This site asks a binder to handle two kinds of chemistry side by side: a helical stretch carrying acidic side chains that need polar partners, and an adjoining nonpolar patch, with a glycine turn exposing backbone between them. The target is a putative exported protein from Burkholderia, possibly just one domain of it, and the binder is an antibody Fv.

Target: MAKLAATVAGMHVIVAMTGKTAEVEITVYPVGQPQRRQPAVVKVQEYLDAGVSVEMILQHAMHLASTTVRTVAARHSVSALPEST

Starting Fv: VH: QVQLVQSGGEVKKPGASVKVSCKASGYTFTIRNISWVRQAPGQGLEWMGWIFLKFDATKYAQKVQGRVSMTIDTHTSTANMELRSLRSDDTAVYYCAKLFRIIGSSGTYKYGLVWGQGTTVTVSS VL: DVVMTQSPLSLPVTLGQPASISCRSSQSLLNEFGDNYLSWFQQRPGQSPRRLIYKASNRDSGVPDRFSGSGSGTDFTLKISRVEAEDVGVYYCMQNHDNTATFGGGTKVEIK

Modelled complex:
């Protein structure tokens, strides 16, 4: 099963093809925690049939997921200041 | 009905550029990807490239790499292919083509490929 | 570069008889899902091309049952179970496996 995995801003990001279906599963969860979230699922049959490689599809899915994670992390970093005062 | 309507034929001199347009019309139809194929007189089909907006990606055949640009204007549902530094062996009919999905009677999907009518580009001195 | 080789280059046929066209790829067209990214196209005289088969064996919408595709990896076949007059034209295989596409050289089908 083709997949890519990365750690982005304290999160595990996994993008994987779903075996015999033309779908990409995108899983994001915090480093050091078990995976508890439902993966997001994206249909990609149209792109495969147009000749886009599995590798390009997964690289693109990883790029979008990582960008989203960084954007969310940047917002949380600003708002996650200690409240000890 | 989904249709792809291409721009009219053109006669060009070597060294010039040509832009072939391909406009989608029909029911609620917006194009975000297109493939381009050409056919020289009396010869076979030659893939030129594709553009896929979702992937922010274009891919071109090696023979035309560096001389071709492909764009899509989603507002007008129009794809454009520009070929620069024309040579006599660029004389051909240029086709655009798009994959579309048809929902079958059993709720399954089938696929079709819609072709434009072709645009003849003649490059002569 | 993927090279696609068709045979025969010219195929005279008798109406009502079967016909078979071969296509060979220089590289495997099989992806990770077991799909072969090989398509067959028909071009009748004076017309735009028409896709008949995608992913080696799937008929496109509106394509008659007499057309069938088979094969895997590097060797593929298009069959016409019973040739009709409207089947005259040039047939092309095409790979679109890895961000590129390559057509075969074509097979001209003619009535004897």
């Amino acid at each position: 099963m083709a997949k890519l995995a990365a750690t982005v801003a304290g999160m595990h990001v996994i993008v994987a093809m779903t075996g015999k279906t033309a779908e990409v599963e995108i899983t994001v969860y915090p480093v050091g925690q078990p995976q508890r979230r439902q993966p997001a699922v994206v249909k990609v049959q149209e792109y495969l049939d147009a000749g886009v490689s599995v590798e390009m599809i997964l690289q693109h899915a990883m790029h979008l997921a990582s960008t989203t994670v960084r954007t969310v992390a940047a917002r949380h970093s600003v708002s996650a200041l200690p409240e000890s005062t | 009905q989904v249709q792809l309507v291409q721009s009219g034929g053109e006669v060009k001199k070597p060294g010039a550029s040509v832009k072939v347009s391909c406009k989608a019309s029909g029911y609620t139809f917006t194009i975000r990807n297109i493939s381009w194929v050409r056919q020289a007189p009396g010869q076979g089909l030659e893939w030129m490239g594709w553009i896929f907006l979702k992937f922010d990606a274009t891919k071109y055949a090696q023979k035309v790499q560096g001389r071709v640009s492909m764009t899509i204007d989603t507002h007008t549902s129009t794809a454009n292919m520009e070929l620069r530094s024309l040579r006599s062996d660029d004389t051909a009919v240029y086709y655009c083509a798009k994959l579309f999905r048809i929902i079958g009677s059993s709720g399954t999907y089938k696929y079709g490929l819609v072709w434009g009518q072709g645009t003849t580009v003649t490059v002569s001195s | 570069d993927v090279v696609m080789t068709q045979s025969p280059l010219s195929l005279p046929v008798t109406l009502g008889q079967p016909a078979s066209i071969s296509c060979r790829s220089s590289q495997s067209l099989l992806n990770e899902f077991g799909d072969n990214y090989l398509s067959w196209f028909q071009q009748r005289p004076g017309q735009s091309p028409r896709r008949l088969i995608y992913k080696a064996s799937n008929r496109d919408s509106g394509v008659p049952d007499r057309f069938s595709g088979s094969g895997s990896g590097t060797d593929f076949t298009l069959k016409i179970s019973r040739v009709e007059a409207e089947d005259v034209g040039v047939y092309y295989c095409m790979q679109n496996h890895d961000n590129t596409a390559t057509f075969g050289g074509g097979t001209k089908v003619e009535i004897k």

All structures and binding outcomes here are computational estimates, and none has been measured. Numbering is sequential along each chain. Binder residues are marked HC (heavy chain) or LC (light chain), and unmarked residues are the target's. Each mutant is built from and compared with the parent, meaning the best design so far.

The first mutant combines HC L99→R and LC F33→Y. The leucine, in CDR-H3, rests against E46 and D49, and the phenylalanine, in CDR-L1, against M17 and V54. The predicted effect on binding is neutral, so the parent stays. The arginine forms a salt bridge with D49 and the tyrosine shifts to T21, gains that may just offset the lost packing.

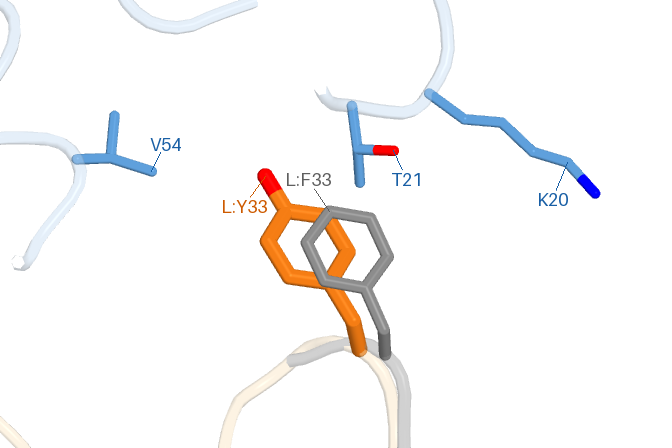
LC F33→Y near K20, T21 and V54, with the old binder overlaid on the new pose; old side chains are gray, new ones orange and target residues blue. Here and below, any dashes link polar atoms that lie close in one sampled model; the discussion ignores those that don't recur across predictions.

LC F33→Y next comes with HC F100→L, at a CDR-H3 position with no steady target contact. Swapped into the parent, the pair is predicted to impair binding. No reliable pose emerges. Since the tyrosine was tolerated before, HC F100 may help shape its loop.

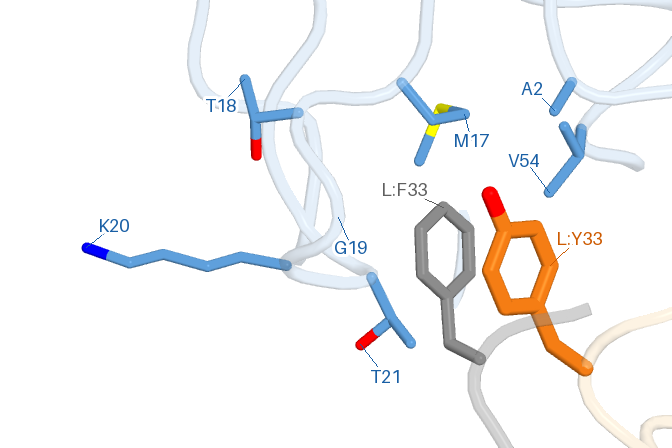
LC F33→Y beside the M17 to T21 stretch and V54.

HC L99→R, again replacing the leucine against E46 and D49, is paired with LC N31→H, where the asparagine has no consistent contact. Together they increase predicted affinity, and this mutant becomes the parent. The histidine packs on L48, the arginine lies against A50, and LC D35 and LC Y37 gain hydrogen bonds to Q45. The arginine shows no salt bridge here, so a better fit along the helix is a likelier explanation than charge pairing.

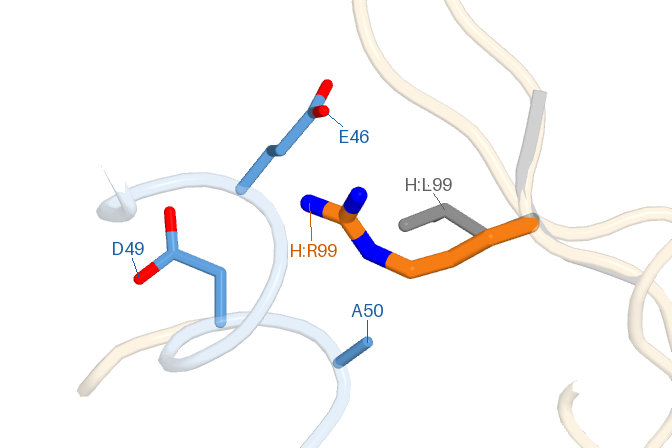
HC L99→R near E46, D49 and A50, with the old binder overlaid on the new pose.

Now take HC F55→Y with LC N99→W. The phenylalanine, in CDR-H2, nestles among Y47, V52, I57 and H60, while the asparagine, in CDR-L3, hydrogen-bonds to the G51 backbone and to both backbone and side chain of S53. One would expect this mutant to bind far more weakly than the parent. The model cannot place it with confidence. A hydroxyl in the nonpolar patch or an indole at the tight turn could each be responsible.

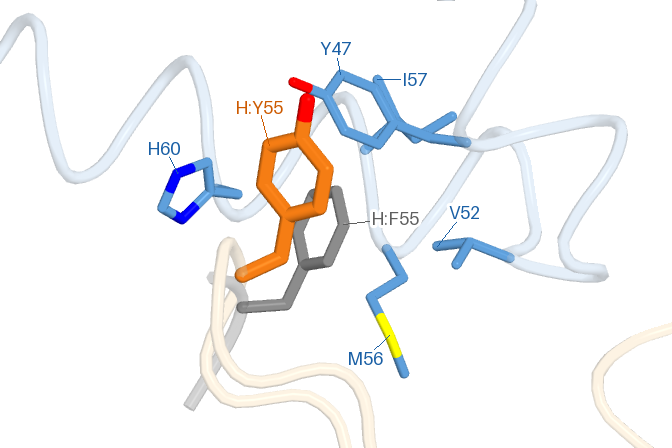
HC F55→Y among Y47, V52, M56, I57 and H60, overlaid on the parent's pose.

LC D98→E and LC N99→K alter neighbors at that turn, where the aspartate grazes G51 and S53 and the asparagine bonds to both. The computed effect is a large reduction in binding, with no dependable pose. Both severe losses so far replace LC N99, suggesting that its short amide suits the turn better than a bigger side chain.

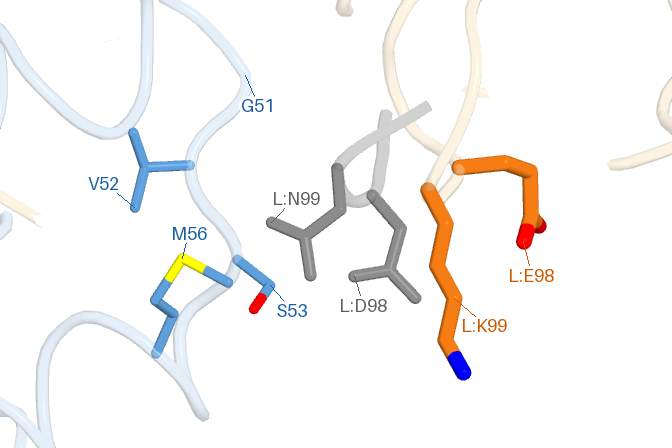
LC N99→K and LC D98→E beside G51, V52, S53 and M56.

Another mutant carries HC L113→I, LC F33→Y, LC D35→N and LC N96→Q. HC L113 has no steady contact, and LC F33 now lies along M17, G19, K20, T21 and L48. LC D35 bonds to Q45 but sits near the like-charged D49, and LC N96 skims D49 through G51. The set is predicted to boost binding, and all four carry forward. The tyrosine adds packing on A22 and hydrogen bonds to the T18 and T21 backbone, the new asparagine only brushes Q45, and the glutamine and isoleucine touch little or nothing. Anchoring the loop and removing a charge repulsion are both plausible gains. The tyrosine did not come out ahead in earlier combinations, so its value may depend on context.

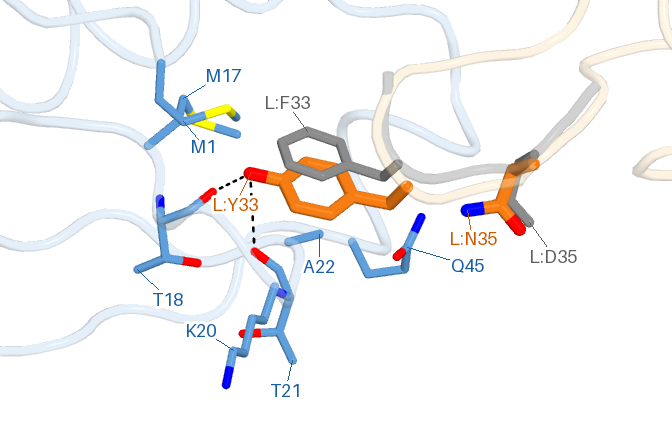
LC F33→Y and LC D35→N with M17, T18, K20, T21, A22 and Q45.

In CDR-H2, HC F52→M replaces a ring against Y47 and V52, and HC K54→E replaces a lysine that packs on Y47 and H60 and makes a backbone hydrogen bond to H60. The two increase modelled affinity, giving a new parent. Methionine keeps V52, glutamate keeps the backbone bond, and both let go of Y47. Elsewhere HC W50 moves onto M56, LC E32 reaches L48, and LC Q96 bonds to the A50 backbone. The benefit may lie in this resettling, since the mutated residues themselves only lose contacts.

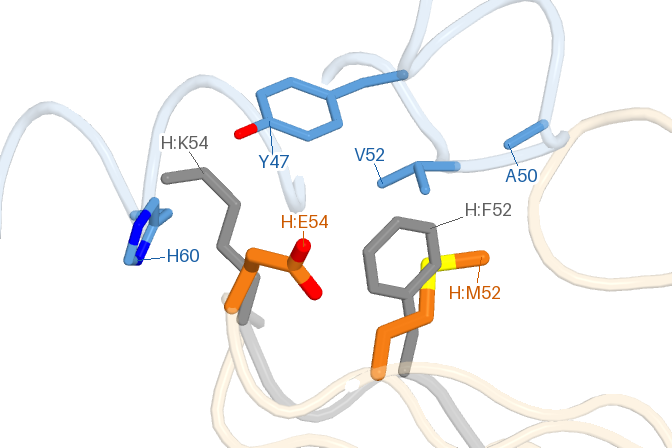
HC K54→E and HC F52→M near Y47, A50, V52 and H60.

Next come HC W50→R, HC M52→Y, HC Y109→N and LC D98→Y. The old residues respectively pack on M56, pack on V52, graze E46 and pair backbones with G51. This mutant is expected to bind much more weakly, and its pose is unresolved. Putting charge and a bulky polar ring against the nonpolar patch could explain it, though four mutations leave the blame uncertain.

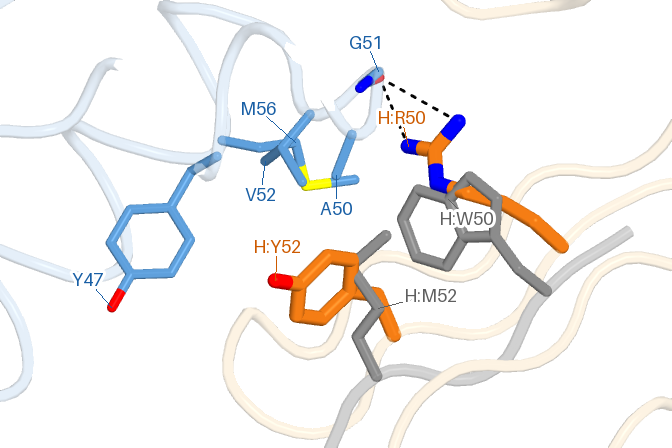
HC M52→Y and HC W50→R near Y47, A50, G51, V52 and M56.

LC Y33→V and LC K55→S shorten the tyrosine anchored on the T18 to A22 loop and the CDR-L2 lysine salt-bridged to D49. The predicted effect is a reduction in binding. Valine reaches only M17, while serine hydrogen-bonds to Q45 and D49. Those neutral bonds, and new CDR-H3 contacts with K43, apparently cannot repay the lost loop contacts and charge pair.

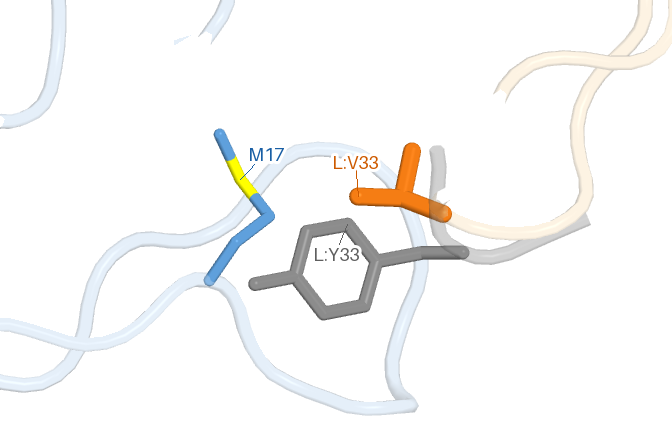
LC Y33→V beside M17, with the old binder overlaid on the new pose.

HC W50→R returns with HC Y111→F, changing the tryptophan on M56 and a tyrosine hydrogen-bonded to E46. In the model, the pair severely impairs binding. Arginine finds the A50 backbone but leaves M56, and phenylalanine makes no steady contact. LC D98 also loses its bond to G51. Both mutants with this arginine fare badly, consistent with M56 preferring a nonpolar partner.

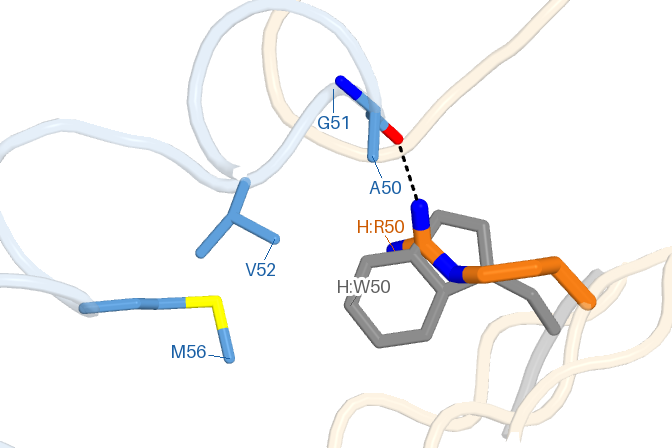
HC W50→R near A50, G51, V52 and M56.

Consider HC R99→S with LC Y37→V. The arginine lies on A50, and the tyrosine bonds to Q45 and D49 while packing on L48 and D49. These mutations sharply decrease predicted affinity. Serine loses contact, valine scarcely reaches the helix, and LC E32 comes off L48 and V54. Both replacements are probably too short to span the gap.

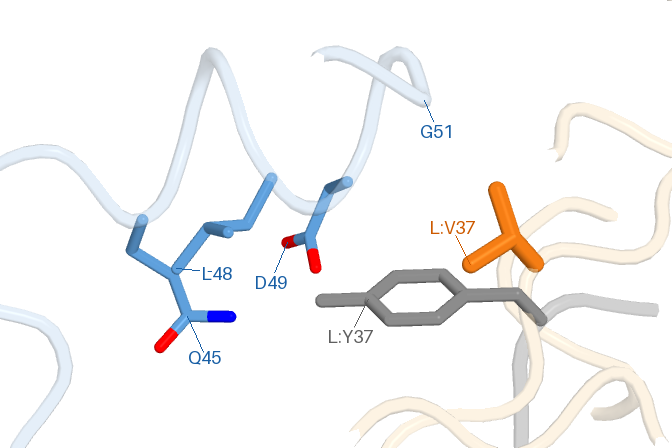
LC Y37→V facing Q45, L48, D49 and G51.

HC K59→L, LC Y33→H, LC N35→L and LC D98→K arrive together. The lysine and asparagine only brush M56 and Q45 respectively, the tyrosine holds the T18 to A22 loop, and the aspartate's backbone bonds to G51. One would expect far weaker binding, and no trustworthy pose is found. Histidine may fall short of the tyrosine's backbone partners, but the cause cannot be singled out.

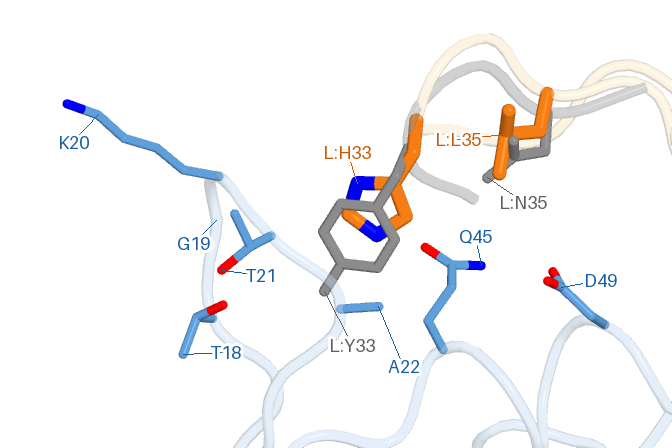
LC Y33→H and LC N35→L near T18 to A22, Q45 and D49, overlaid on the parent's pose.

HC A57→G removes a methyl group resting on M56, and LC Q96→D replaces a glutamine that packs on A50 and G51 and bonds to the A50 backbone. The computed effect is a large drop in binding, with the pose left uncertain. Aspartate cannot donate a side-chain hydrogen bond and would bring negative charge near D49, while glycine may loosen CDR-H2.

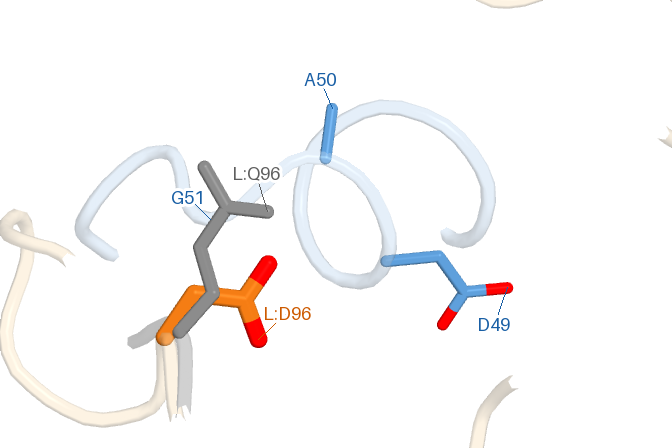
LC Q96→D near D49, A50 and G51, overlaid on the parent's pose.

HC R99→Y changes the arginine on A50, and LC Y33→F takes the hydroxyl off the ring bonded to T18 and T21. The pair is predicted to impair binding. The new tyrosine packs on E46, D49 and A50, but LC Y37 loses its bonds to Q45 and D49. The phenylalanine lies along M17 to G19 with no hydrogen bonds. Extra packing seems a poor trade for these polar links.

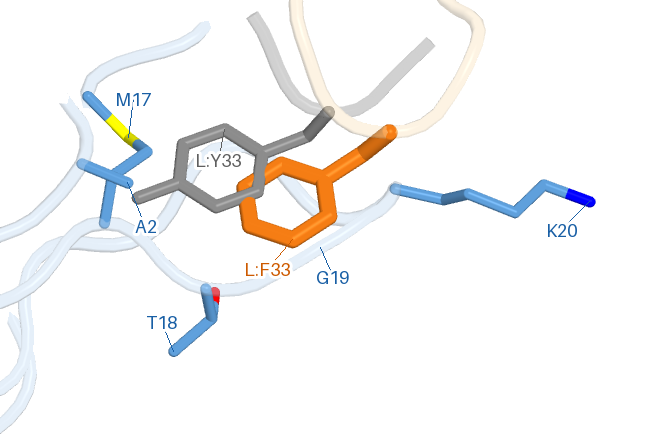
LC Y33→F beside A2 and M17 to K20, with the old binder overlaid on the new pose.

The next mutant has HC R99→F, LC Y33→L, LC Q96→Y and LC N99→F, replacing the partners of A50, the T18 to A22 loop and the G51 to S53 turn. Modelled affinity decreases greatly, and the Fv docks differently. LC F99 takes the nonpolar patch that HC F55 held, LC Y96 pairs backbones with V52, HC F99 touches A50 and LC L33 disengages. Losing the polar anchors probably removes what fixed the orientation.

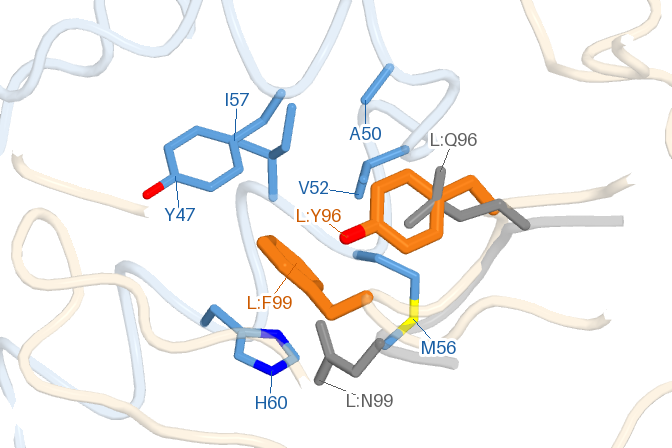
LC N99→F and LC Q96→Y near Y47, A50, V52, M56, I57 and H60, with the old binder overlaid on the new pose.

HC R99→L restores the starting residue in place of the arginine on A50, while HC Y111→F removes the hydroxyl bonded to E46. This mutant is expected to bind more weakly. Neither new side chain holds a steady contact, and LC Y37 loses its bond to D49. The acidic face appears to favor polar partners.

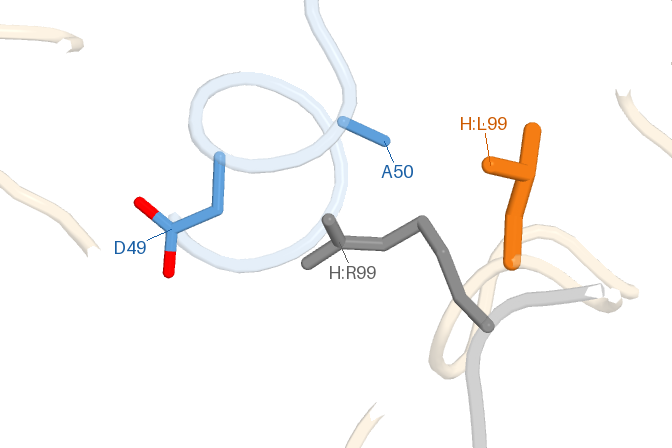
HC R99→L near D49 and A50.

LC Y37→Q and LC D98→S replace the tyrosine bonded to Q45 and D49 and the aspartate backbone-bonded to G51. The predicted effect is reduced binding. Both new residues make only glancing contact, and LC E32 again leaves L48 and V54. As with valine, glutamine seems unable to match the tyrosine's combination of reach and flat packing surface.

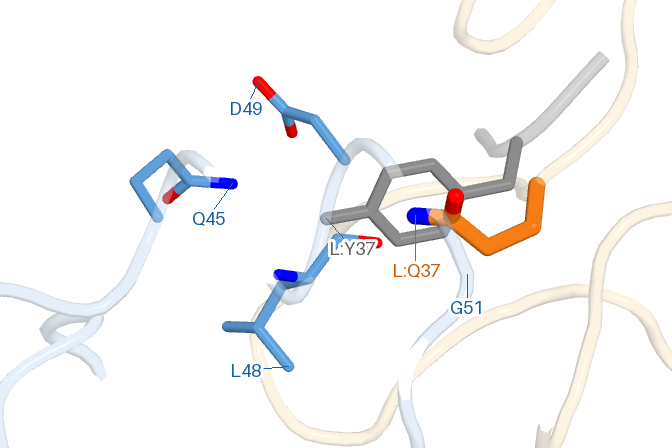
LC Y37→Q facing Q45, L48, D49 and G51.

HC F55→L changes the ring among Y47, V52, M56, I57 and H60, and LC T100→Q changes a residue that just grazes G51. The pair leaves predicted binding about the same, so the parent stays. Leucine keeps Y47, V52 and H60, HC K59 picks up M56, and glutamine remains peripheral. A nonaromatic hydrophobe seems adequate here.

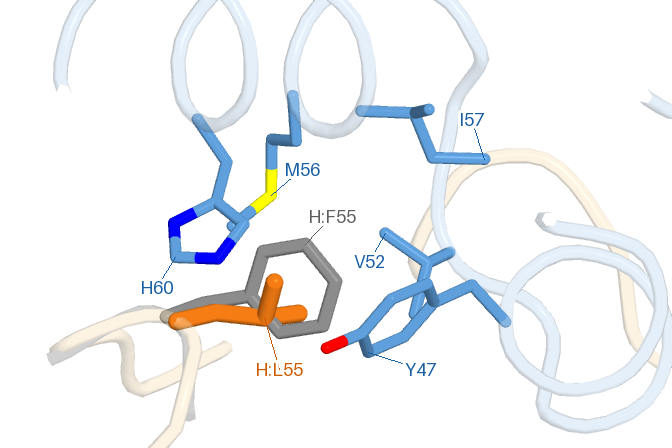
HC F55→L among Y47, V52, M56, I57 and H60.

The best design overall carries HC F52→M, HC K54→E, HC L99→R and HC L113→I, with LC N31→H, LC F33→Y, LC D35→N and LC N96→Q. It is predicted to bind far better than the start, with moderate confidence in the interface.

Final Fv: VH: QVQLVQSGGEVKKPGASVKVSCKASGYTFTIRNISWVRQAPGQGLEWMGWIMLEFDATKYAQKVQGRVSMTIDTHTSTANMELRSLRSDDTAVYYCAKRFRIIGSSGTYKYGIVWGQGTTVTVSS VL: DVVMTQSPLSLPVTLGQPASISCRSSQSLLHEYGNNYLSWFQQRPGQSPRRLIYKASNRDSGVPDRFSGSGSGTDFTLKISRVEAEDVGVYYCMQQHDNTATFGGGTKVEIK

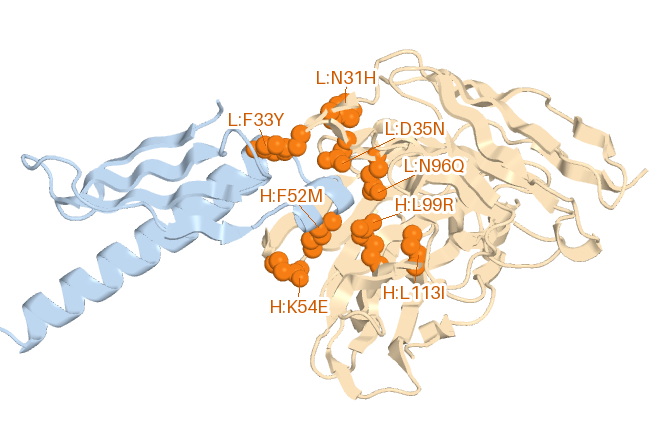
The whole final complex, with the target pale blue, the binder pale orange and side chains that differ from the start as orange spheres.

So what does this target want? Every mutant changes several positions, so individual preferences are inferences. Along the acidic helix, the predictions favor long polar side chains: HC R101 and HC Y111 at E46, LC K55 at D49, LC Y37 bridging Q45 and D49, and HC R99 over A50. At the A50 to S53 turn they favor neutral amides, LC Q96 and LC N99, with the backbone of LC D98 pairing with G51. The patch formed by Y47, V52, M56, I57 and H60 suits hydrophobes such as HC W50, HC M52, HC A57, and phenylalanine or leucine at HC 55. The T18 to A22 loop suits LC Y33, which offers both a ring and a hydroxyl.

The predictions disfavor extra negative charge near D49, arginine facing M56, bulky replacements at the turn, and shortening the contact tyrosines or removing their hydroxyls.